The target is imidazole glycerol phosphate synthase subunit hisH from Cyanidium caldarium.

Target sequence: MKNIGIINCGMGNLHSVSNAISNIGFNPVIINASKDLVSFACSALVLPGVGSFDLAIDRLEKKNLIEPVKLWIQEDRPFVGICLGLQLLFEGSDEGSKPGLKIFNGYVSQFKHSLVKKVPHMGWNKLYFNRFNTIDNLVPHYFHYDLQPWAYFVHSYYIEPKDCYTFNTTSLTFYGKQKIVSSISYNNILATQFHPEKSGLFGLFILKRFLSSY

Starting nanobody, numbered sequentially along the chain: EVQLVESGGGLVQAGGSLRLFCAASGFTFSSHFMAWLRQAPGKRREWVAMINTGGYTDYADSVKDRFTISRDNAKNTVSLQMNSLKPEDTAIYFCAAQVWFTGSEFYTDYWGQGTQVTVSS

A model of the two together, with the target as the first chain:
């Protein structure tokens, strides 16, 4: 059974992510320090999170996890970002003043009232896939009718990538008049604005397909 | 400004062939996957054929083995070779870029005005 490291930035629902990882046949282990990555011999790393961009960065700094996470990604090791974990991969956020991990070019922006009426974006919403990208290949055929994939969202900010050549946009979602990049991939990175751990069989399937490829 | 201009439509007898062309401008063509869509009278717009940046193709079941999509990145063109045409292929055909799918539905920011193809029995 492979160990999947779940980064504890002191934010988010680690139990939901741990339960999802267990349910798909992997062993979730909590990462509180860089030594945990070595001692558990993790095969993949998950950065979950909800809430404050700056607080998450501060907590990762206090745990000395910023550089180990960057090195993990630089070494092209399997990585999953969930919700805030997607946003942290970018340069920064309207939510705060701290720099992100700067894995990708672009910024995290606040929803505009002119485009959406309710913040946060909370609830189930459908995904549109690019047929040639990784997450399109993860869309499960075991749904036995022509179903649109739906996922659970809860966020007040969204990514605005600056350069589409550094990663693949794998899905889009529409919230009011705002078009959202709802998931991305690059090499061995899969990152979603939605919560696959709360998205039913679809969410579990994409996690299982991605994590089983390693 | 993004422009997609289709040409090559017309009237053809069942069993015949026709080749459609799409000229693209206003974006980096070589970095975008391209597609052909069609809409018959009174019907929903449907996806027909798609080609990614590397030249890999995919087709709707209804046209598989009869239609061939190709692209020329040097000329910023996409073409659709349509063979063994049937009356049910009668539709307006649209060139499109960056098509996204949810089940049988799809979305694109960019499509042309279309070219009419009519297949008589």
């Amino acid at each position: 059974m492979k160990n999947i490291g779940i980064i504890n930035c002191g934010m988010g629902n680690l139990h939901s992510v741990s339960n999802a990882i267990s349910n798909i046949g992997f062993n979730p282990v909590i990462i509180n320090a860089s030594k945990d990555l070595v001692s558990f011999a993790c095969s993949a790393l998950v950065l979950p999170g909800v809430g404050s961009f700056d607080l998450a960065i501060d907590r990762l700094e206090k745990k000395n996890l910023i550089e180990p996470v960057k090195l993990w990604i630089q070494e092209d090791r399997p990585f999953v970002g969930i919700c805030l974990g997607l946003q942290l991969l970018f340069e920064g956020s309207d939510e705060g003043s701290k720099p992100g991990l700067k894995i990708f070019n672009g910024y995290v922006s606040q929803f505009k009232h002119s485009l959406v009426k309710k913040v946060p974006h909370m609830g189930w919403n459908k995904l549109y896939f690019n047929r040639f990208n990784t997450i399109d290949n993860l869309v499960p055929h075991y749904f036995h009718y022509d179903l649109q994939p739906w996922a659970y969202f809860v966020h007040s900010y969204y990514i605005e990538p600056k350069d589409c050549y550094t990663f693949n946009t794998t899905s889009l979602t529409f919230y009011g008049k705002q078009k959202i990049v709802s998931s991305i991939s690059y090499n061995n990175i899969l990152a979603t604005q939605f919560h696959p751990e709360k998205s039913g069989l679809f969410g579990l399937f994409i996690l299982k397909r991605f994590l089983s490829s390693y | 400004e993004v422009q997609l201009v289709e040409s090559g439509g017309g009237l053809v007898q069942a069993g015949g062939s026709l080749r459609l062309f799409c000229a693209a401008s206003g974006f980096t063509f070589s970095s975008h996957f391209m597609a052909w869509l069609r809409q018959a009278p009174g019907k929903r717009r449907e996806w027909v054929a798609m080609i990614n940046t590397g030249g890999y193709t995919d087709y709707a079941d209804s046209v598989k083995d009869r239609f061939t999509i190709s692209r020329d990145n040097a000329k910023n063109t996409v073409s659709l070779q349509m063979n063994s045409l049937k009356p049910e292929d009668t539709a307006i055909y649209f060139c499109a870029a960056q098509v996204w799918f949810t089940g049988s539905e799809f979305y694109t920011d960019y499509w042309g005005q279309g070219t009419q193809v009519t297949v008589s029995s």

All structures and changes in binding described here are computational predictions rather than experimental observations.

## Candidate 1: E105S and Y107W

Together, the CDR3 mutations E105S and Y107W are predicted to be severely damaging. In the starting binder, E105 forms a salt bridge with target K126 and a hydrogen bond with Q148, while Y107 lies against target Y128, L172, F174 and K179. Serine gives up the charge and tryptophan may be too bulky, but the candidate cannot be placed reliably on the target, so neither explanation is secure. The starting design remains the parent sequence.

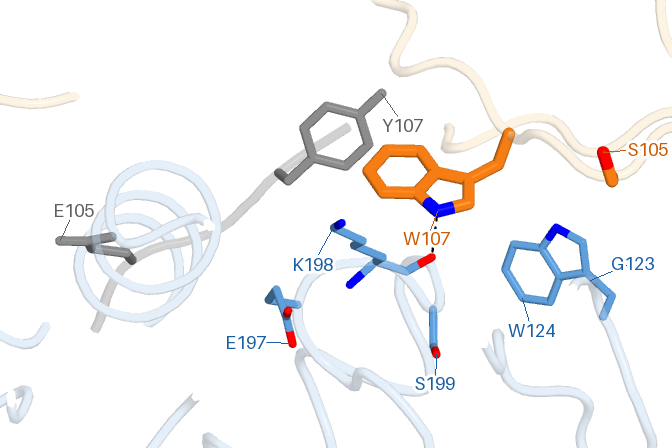
E105S and Y107W near target G123, W124, E197, K198 and S199, with the old binder overlaid on the new pose, old side chains gray, new ones orange and target residues blue. The close-ups each come from a single predicted structure, whose polar contacts are dashed; the text counts only contacts that most of the models share.

## Candidate 2: Q98E and E105D

Q98E with E105D is predicted to be tolerated, without a gain, so the parent sequence stays. In CDR3, E98 now grazes target N130, while D105 loses the links to target K126 and Q148, presumably because aspartate is too short. Either those links are dispensable here or Q98E compensates.

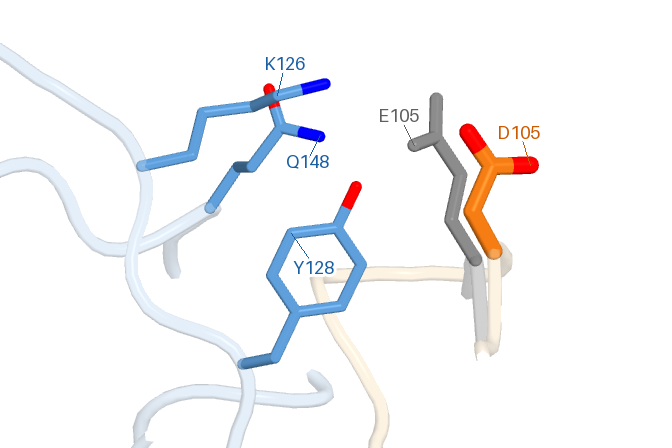
E105D beside target K126, Y128 and Q148.

## Candidate 3: Q98E and S104D

Pairing Q98E with S104D leaves the modelled interaction essentially unchanged, and neither is kept. These CDR3 positions make no lasting target contact before or after. Binder Y107 loses touch with target L172 at no evident net cost.

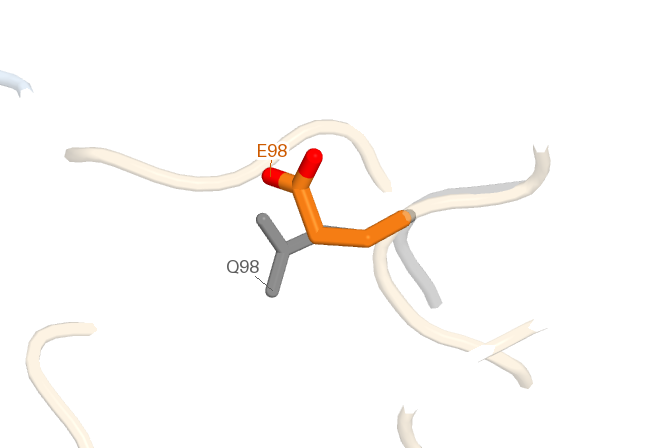
Q98E, with no target residue near enough to show.

## Candidate 4: Y56E and Q98E

With Y56E in CDR2 and Q98E, the modelled interface improves. Y56 only brushes target F132, whereas E56 settles against it, perhaps using its methylene groups. E98 still has no steady partner. Elsewhere, binder G103 gains a backbone hydrogen bond with target L147, and Y107 leaves target L172.

Since the earlier Q98E combinations bring no gain, Y56E is the likelier contributor, though it is not tested alone. Both mutations enter the parent sequence.

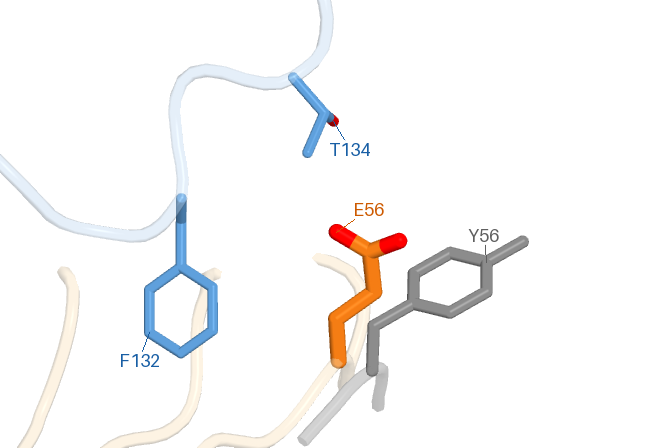
Y56E next to target F132 and T134.

## Candidate 5: S31D and E56Y

The candidate carrying S31D in CDR1 and the reversion E56Y is expected to be a weaker binder, and is dropped. Binder position 31 rests on target Y165, and position 56 on target F132, both before and after. New contacts even appear, including binder H32 with target Y165, so contacts do not explain the decline. It is consistent with a preference for glutamate at 56.

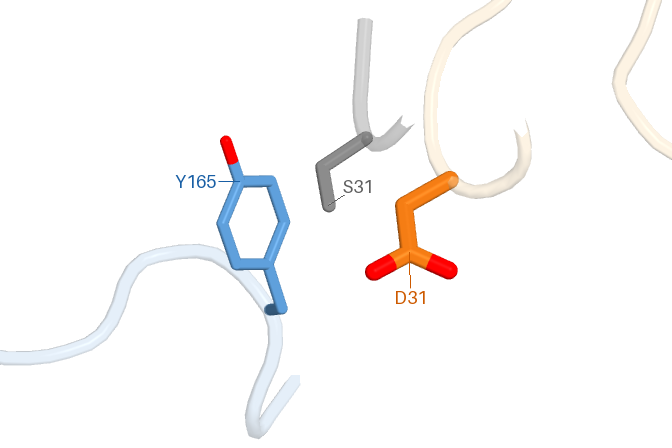
S31D beside target Y165.

## Candidate 6: S31D, A97T and S104D

Combining S31D, A97T and S104D is predicted to boost binding, and all three join the parent sequence. D31 sits against target Y165 as serine does. Position 97, at the base of CDR3, stays off the target, and D104 loses serine's faint contact with target Y145.

Binder V99 gains a hydrogen bond from its backbone to target N130, while the G103 bond to target L147 disappears. This suggests a small loop rearrangement, but no single mutation can take the credit.

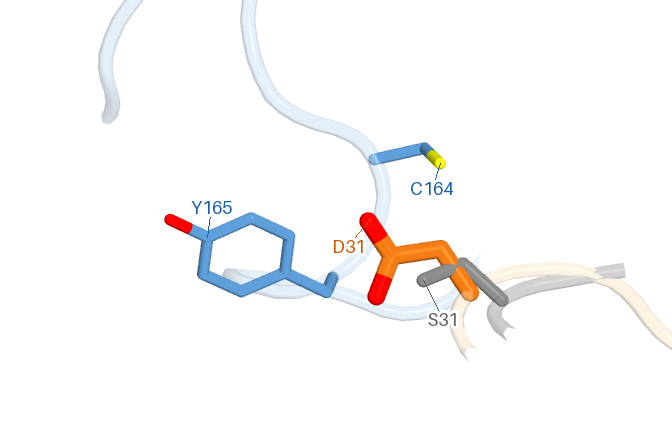
S31D with target C164 and Y165.

## Candidate 7: M50L, D65G and D104K

M50L in CDR2, D65G in the framework and D104K in CDR3 are collectively predicted to be tolerated. Leucine preserves methionine's contacts with target R131 and F132, and position 65 stays out of the interface. K104 reaches target D146 but forms no salt bridge, despite the opposite charges. With no net gain, the parent sequence is unchanged.

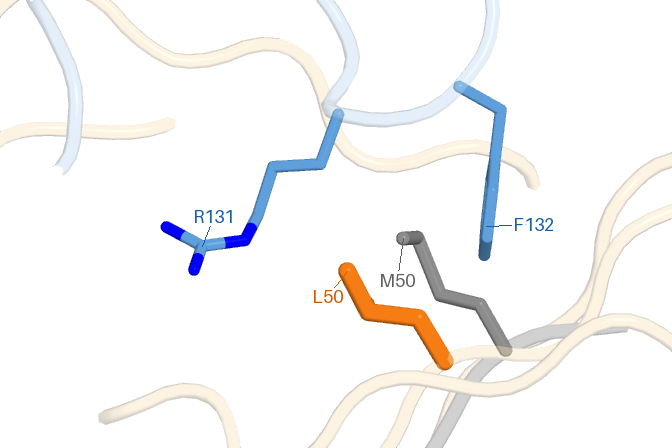
M50L against target R131 and F132.

## Candidate 8: T97V and D104S

The modelled interaction gets weaker with T97V and D104S, so neither is carried forward. S104 just skims target D146, and neither threonine nor valine at 97 holds a target contact. Binder V99 loses its bond to target N130, although hydrogen bonds from G103 and E105 appear. Valine resembles threonine in shape but lacks its hydroxyl, which might help organize the loop.

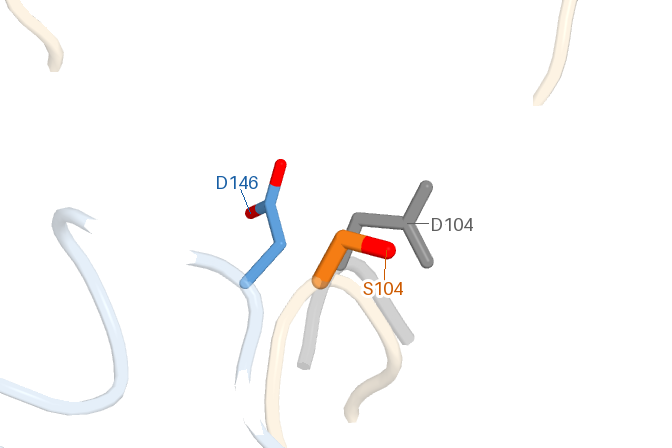
D104S near target D146.

## Candidate 9: M50V

On its own, M50V is predicted to diminish binding and is discarded. Methionine touches both target R131 and F132, while valine reaches only F132. Leucine retains both in candidate 7, suggesting that this position needs a hydrophobic side chain with more reach than valine. Binder W100 also loses contact with target S171, and V99 its bond to target N130.

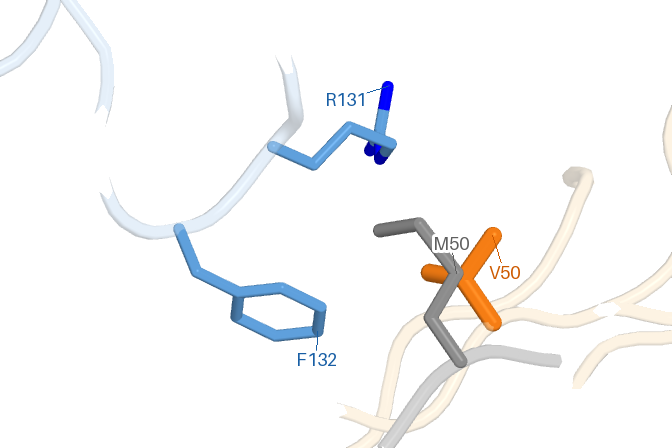
M50V beside target R131 and F132.

## Candidate 10: D104S

D104S alone makes little difference to predicted binding, and the parent sequence keeps D104. Neither side chain engages the target steadily. This points to T97V as the probable cause of the decline in candidate 8, even though position 97 makes no direct contact.

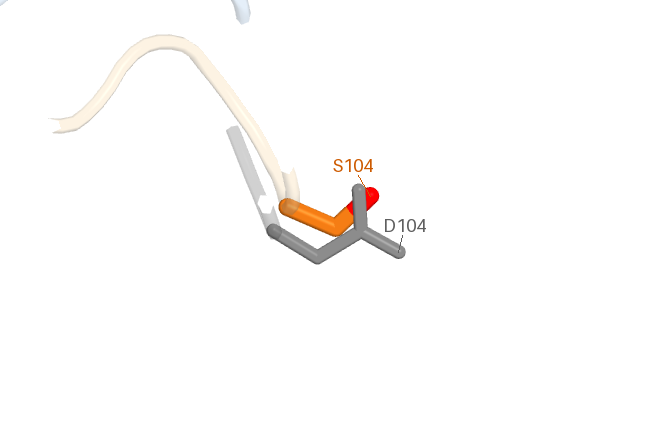
D104S, with no target residue close enough to draw.

## Candidate 11: D104R

D104R is predicted to be advantageous and becomes part of the parent sequence. Where aspartate has no partner, arginine lies along target D146 and forms a salt bridge with it. Binder G103 also regains its backbone bond with target L147, and F33 meets target N133.

Those last two contacts also appear with lysine in candidate 7, so the salt bridge is the more plausible source of the gain. Arginine's long side chain and broad guanidinium group may suit this carboxylate better, though lysine is only tested alongside other mutations.

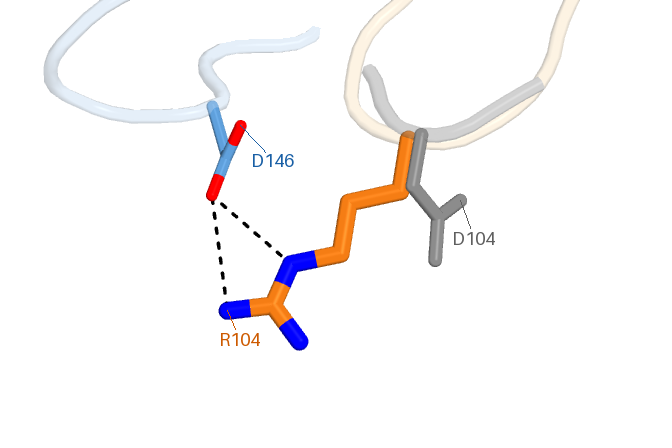
D104R with target D146.

## Candidate 12: F33L, D58A and Y107L

The modelled interface deteriorates sharply with F33L, D58A and Y107L, one mutation in each CDR. Binder F33 covers target N130, F132 and N133, but leucine keeps only F132. D58A removes both the packing and the salt bridge with target R131. L107 still meets target Y128 and F174, though without an aromatic ring. The losses around target R131 look costly, but the three effects cannot be separated, and the parent sequence stands.

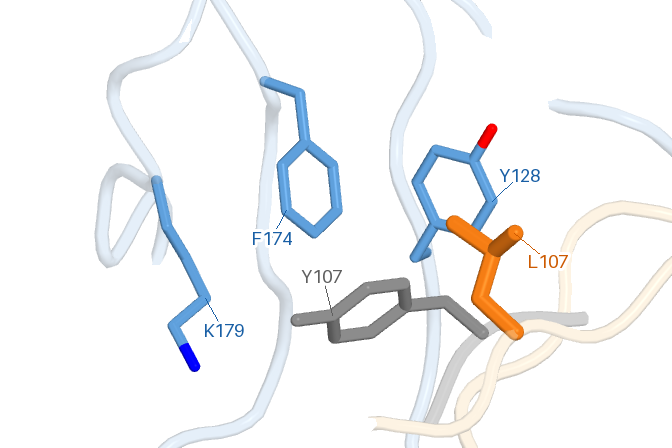
Y107L among target Y128, F174 and K179.

## Candidate 13: T57W and T102L

T57W in CDR2 plus T102L in CDR3 is expected to give a much weaker binder, and both are rejected. Position 57 only brushes target F132 with either residue. L102 keeps the contacts with target Y128 and Q148 and adds K126, but cannot replace threonine's hydrogen bond to the backbone of target L127. Losing that bond is a plausible cause, although the bulky tryptophan could also disturb CDR2.

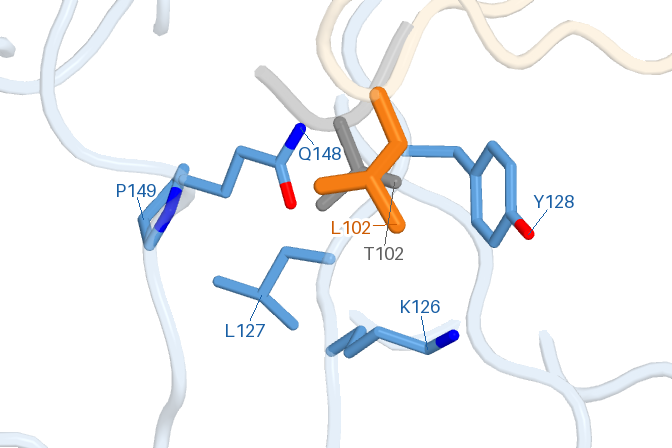
T102L surrounded by target K126, L127, Y128, Q148 and P149.

## Candidate 14: R104D and E105D

R104D with E105D is predicted to be damaging and is not retained. The salt bridges to target D146 and K126 both vanish, and neither aspartate finds another partner. Undoing the arginine gain may be explanation enough, since E105D is tolerated in candidate 2.

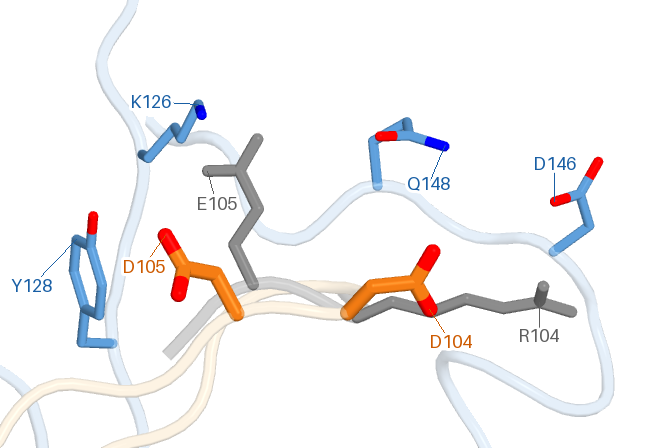
R104D and E105D near target K126, Y128, D146 and Q148.

## What the predictions favor

The best design is candidate 11, which carries S31D, Y56E, A97T, Q98E and S104R relative to the start. It is expected to be a far stronger binder than the starting nanobody, and its interface is modelled with confidence.

Final sequence: EVQLVESGGGLVQAGGSLRLFCAASGFTFSDHFMAWLRQAPGKRREWVAMINTGGETDYADSVKDRFTISRDNAKNTVSLQMNSLKPEDTAIYFCATEVWFTGREFYTDYWGQGTQVTVSS

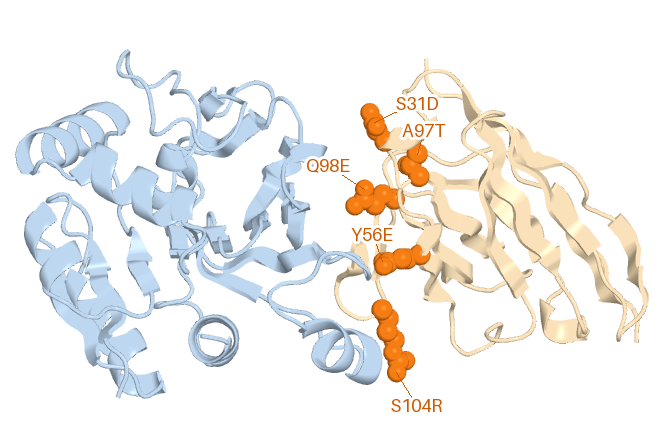
The whole final complex, with the target pale blue, the binder pale orange and side chains that differ from the start as orange spheres.

The predictions favor a CDR3 that combines aromatic packing with hydrogen bonds to the target backbone. Binder W100 spreads over target Y128 to N130, T169, S171 and L172, while Y107 meets target Y128 and F174. The binder's F101 backbone, T102 hydroxyl and G103 backbone bond to target F129, L127 and L147, respectively. W100, F101 and G103 are never mutated, so their roles rest on the structure alone.

Around this core, the model favors complementary charges: binder D58, R104, E105 and D109 pair with target R131, D146, K126 and K179, in that order. Arginine at 104 has the most direct support. The target loop from N130 to N133 appears to suit an aromatic residue at binder position 33 and a long hydrophobic one at 50. Glutamate at 56 and threonine at 97 are favored on less direct evidence.

The predictions argue against valine at 50 and probably at 97. The largest predicted losses come from combinations that remove the T102 hydroxyl, trim F33 and D58, or replace Y107, so those residues are best preserved until tested individually.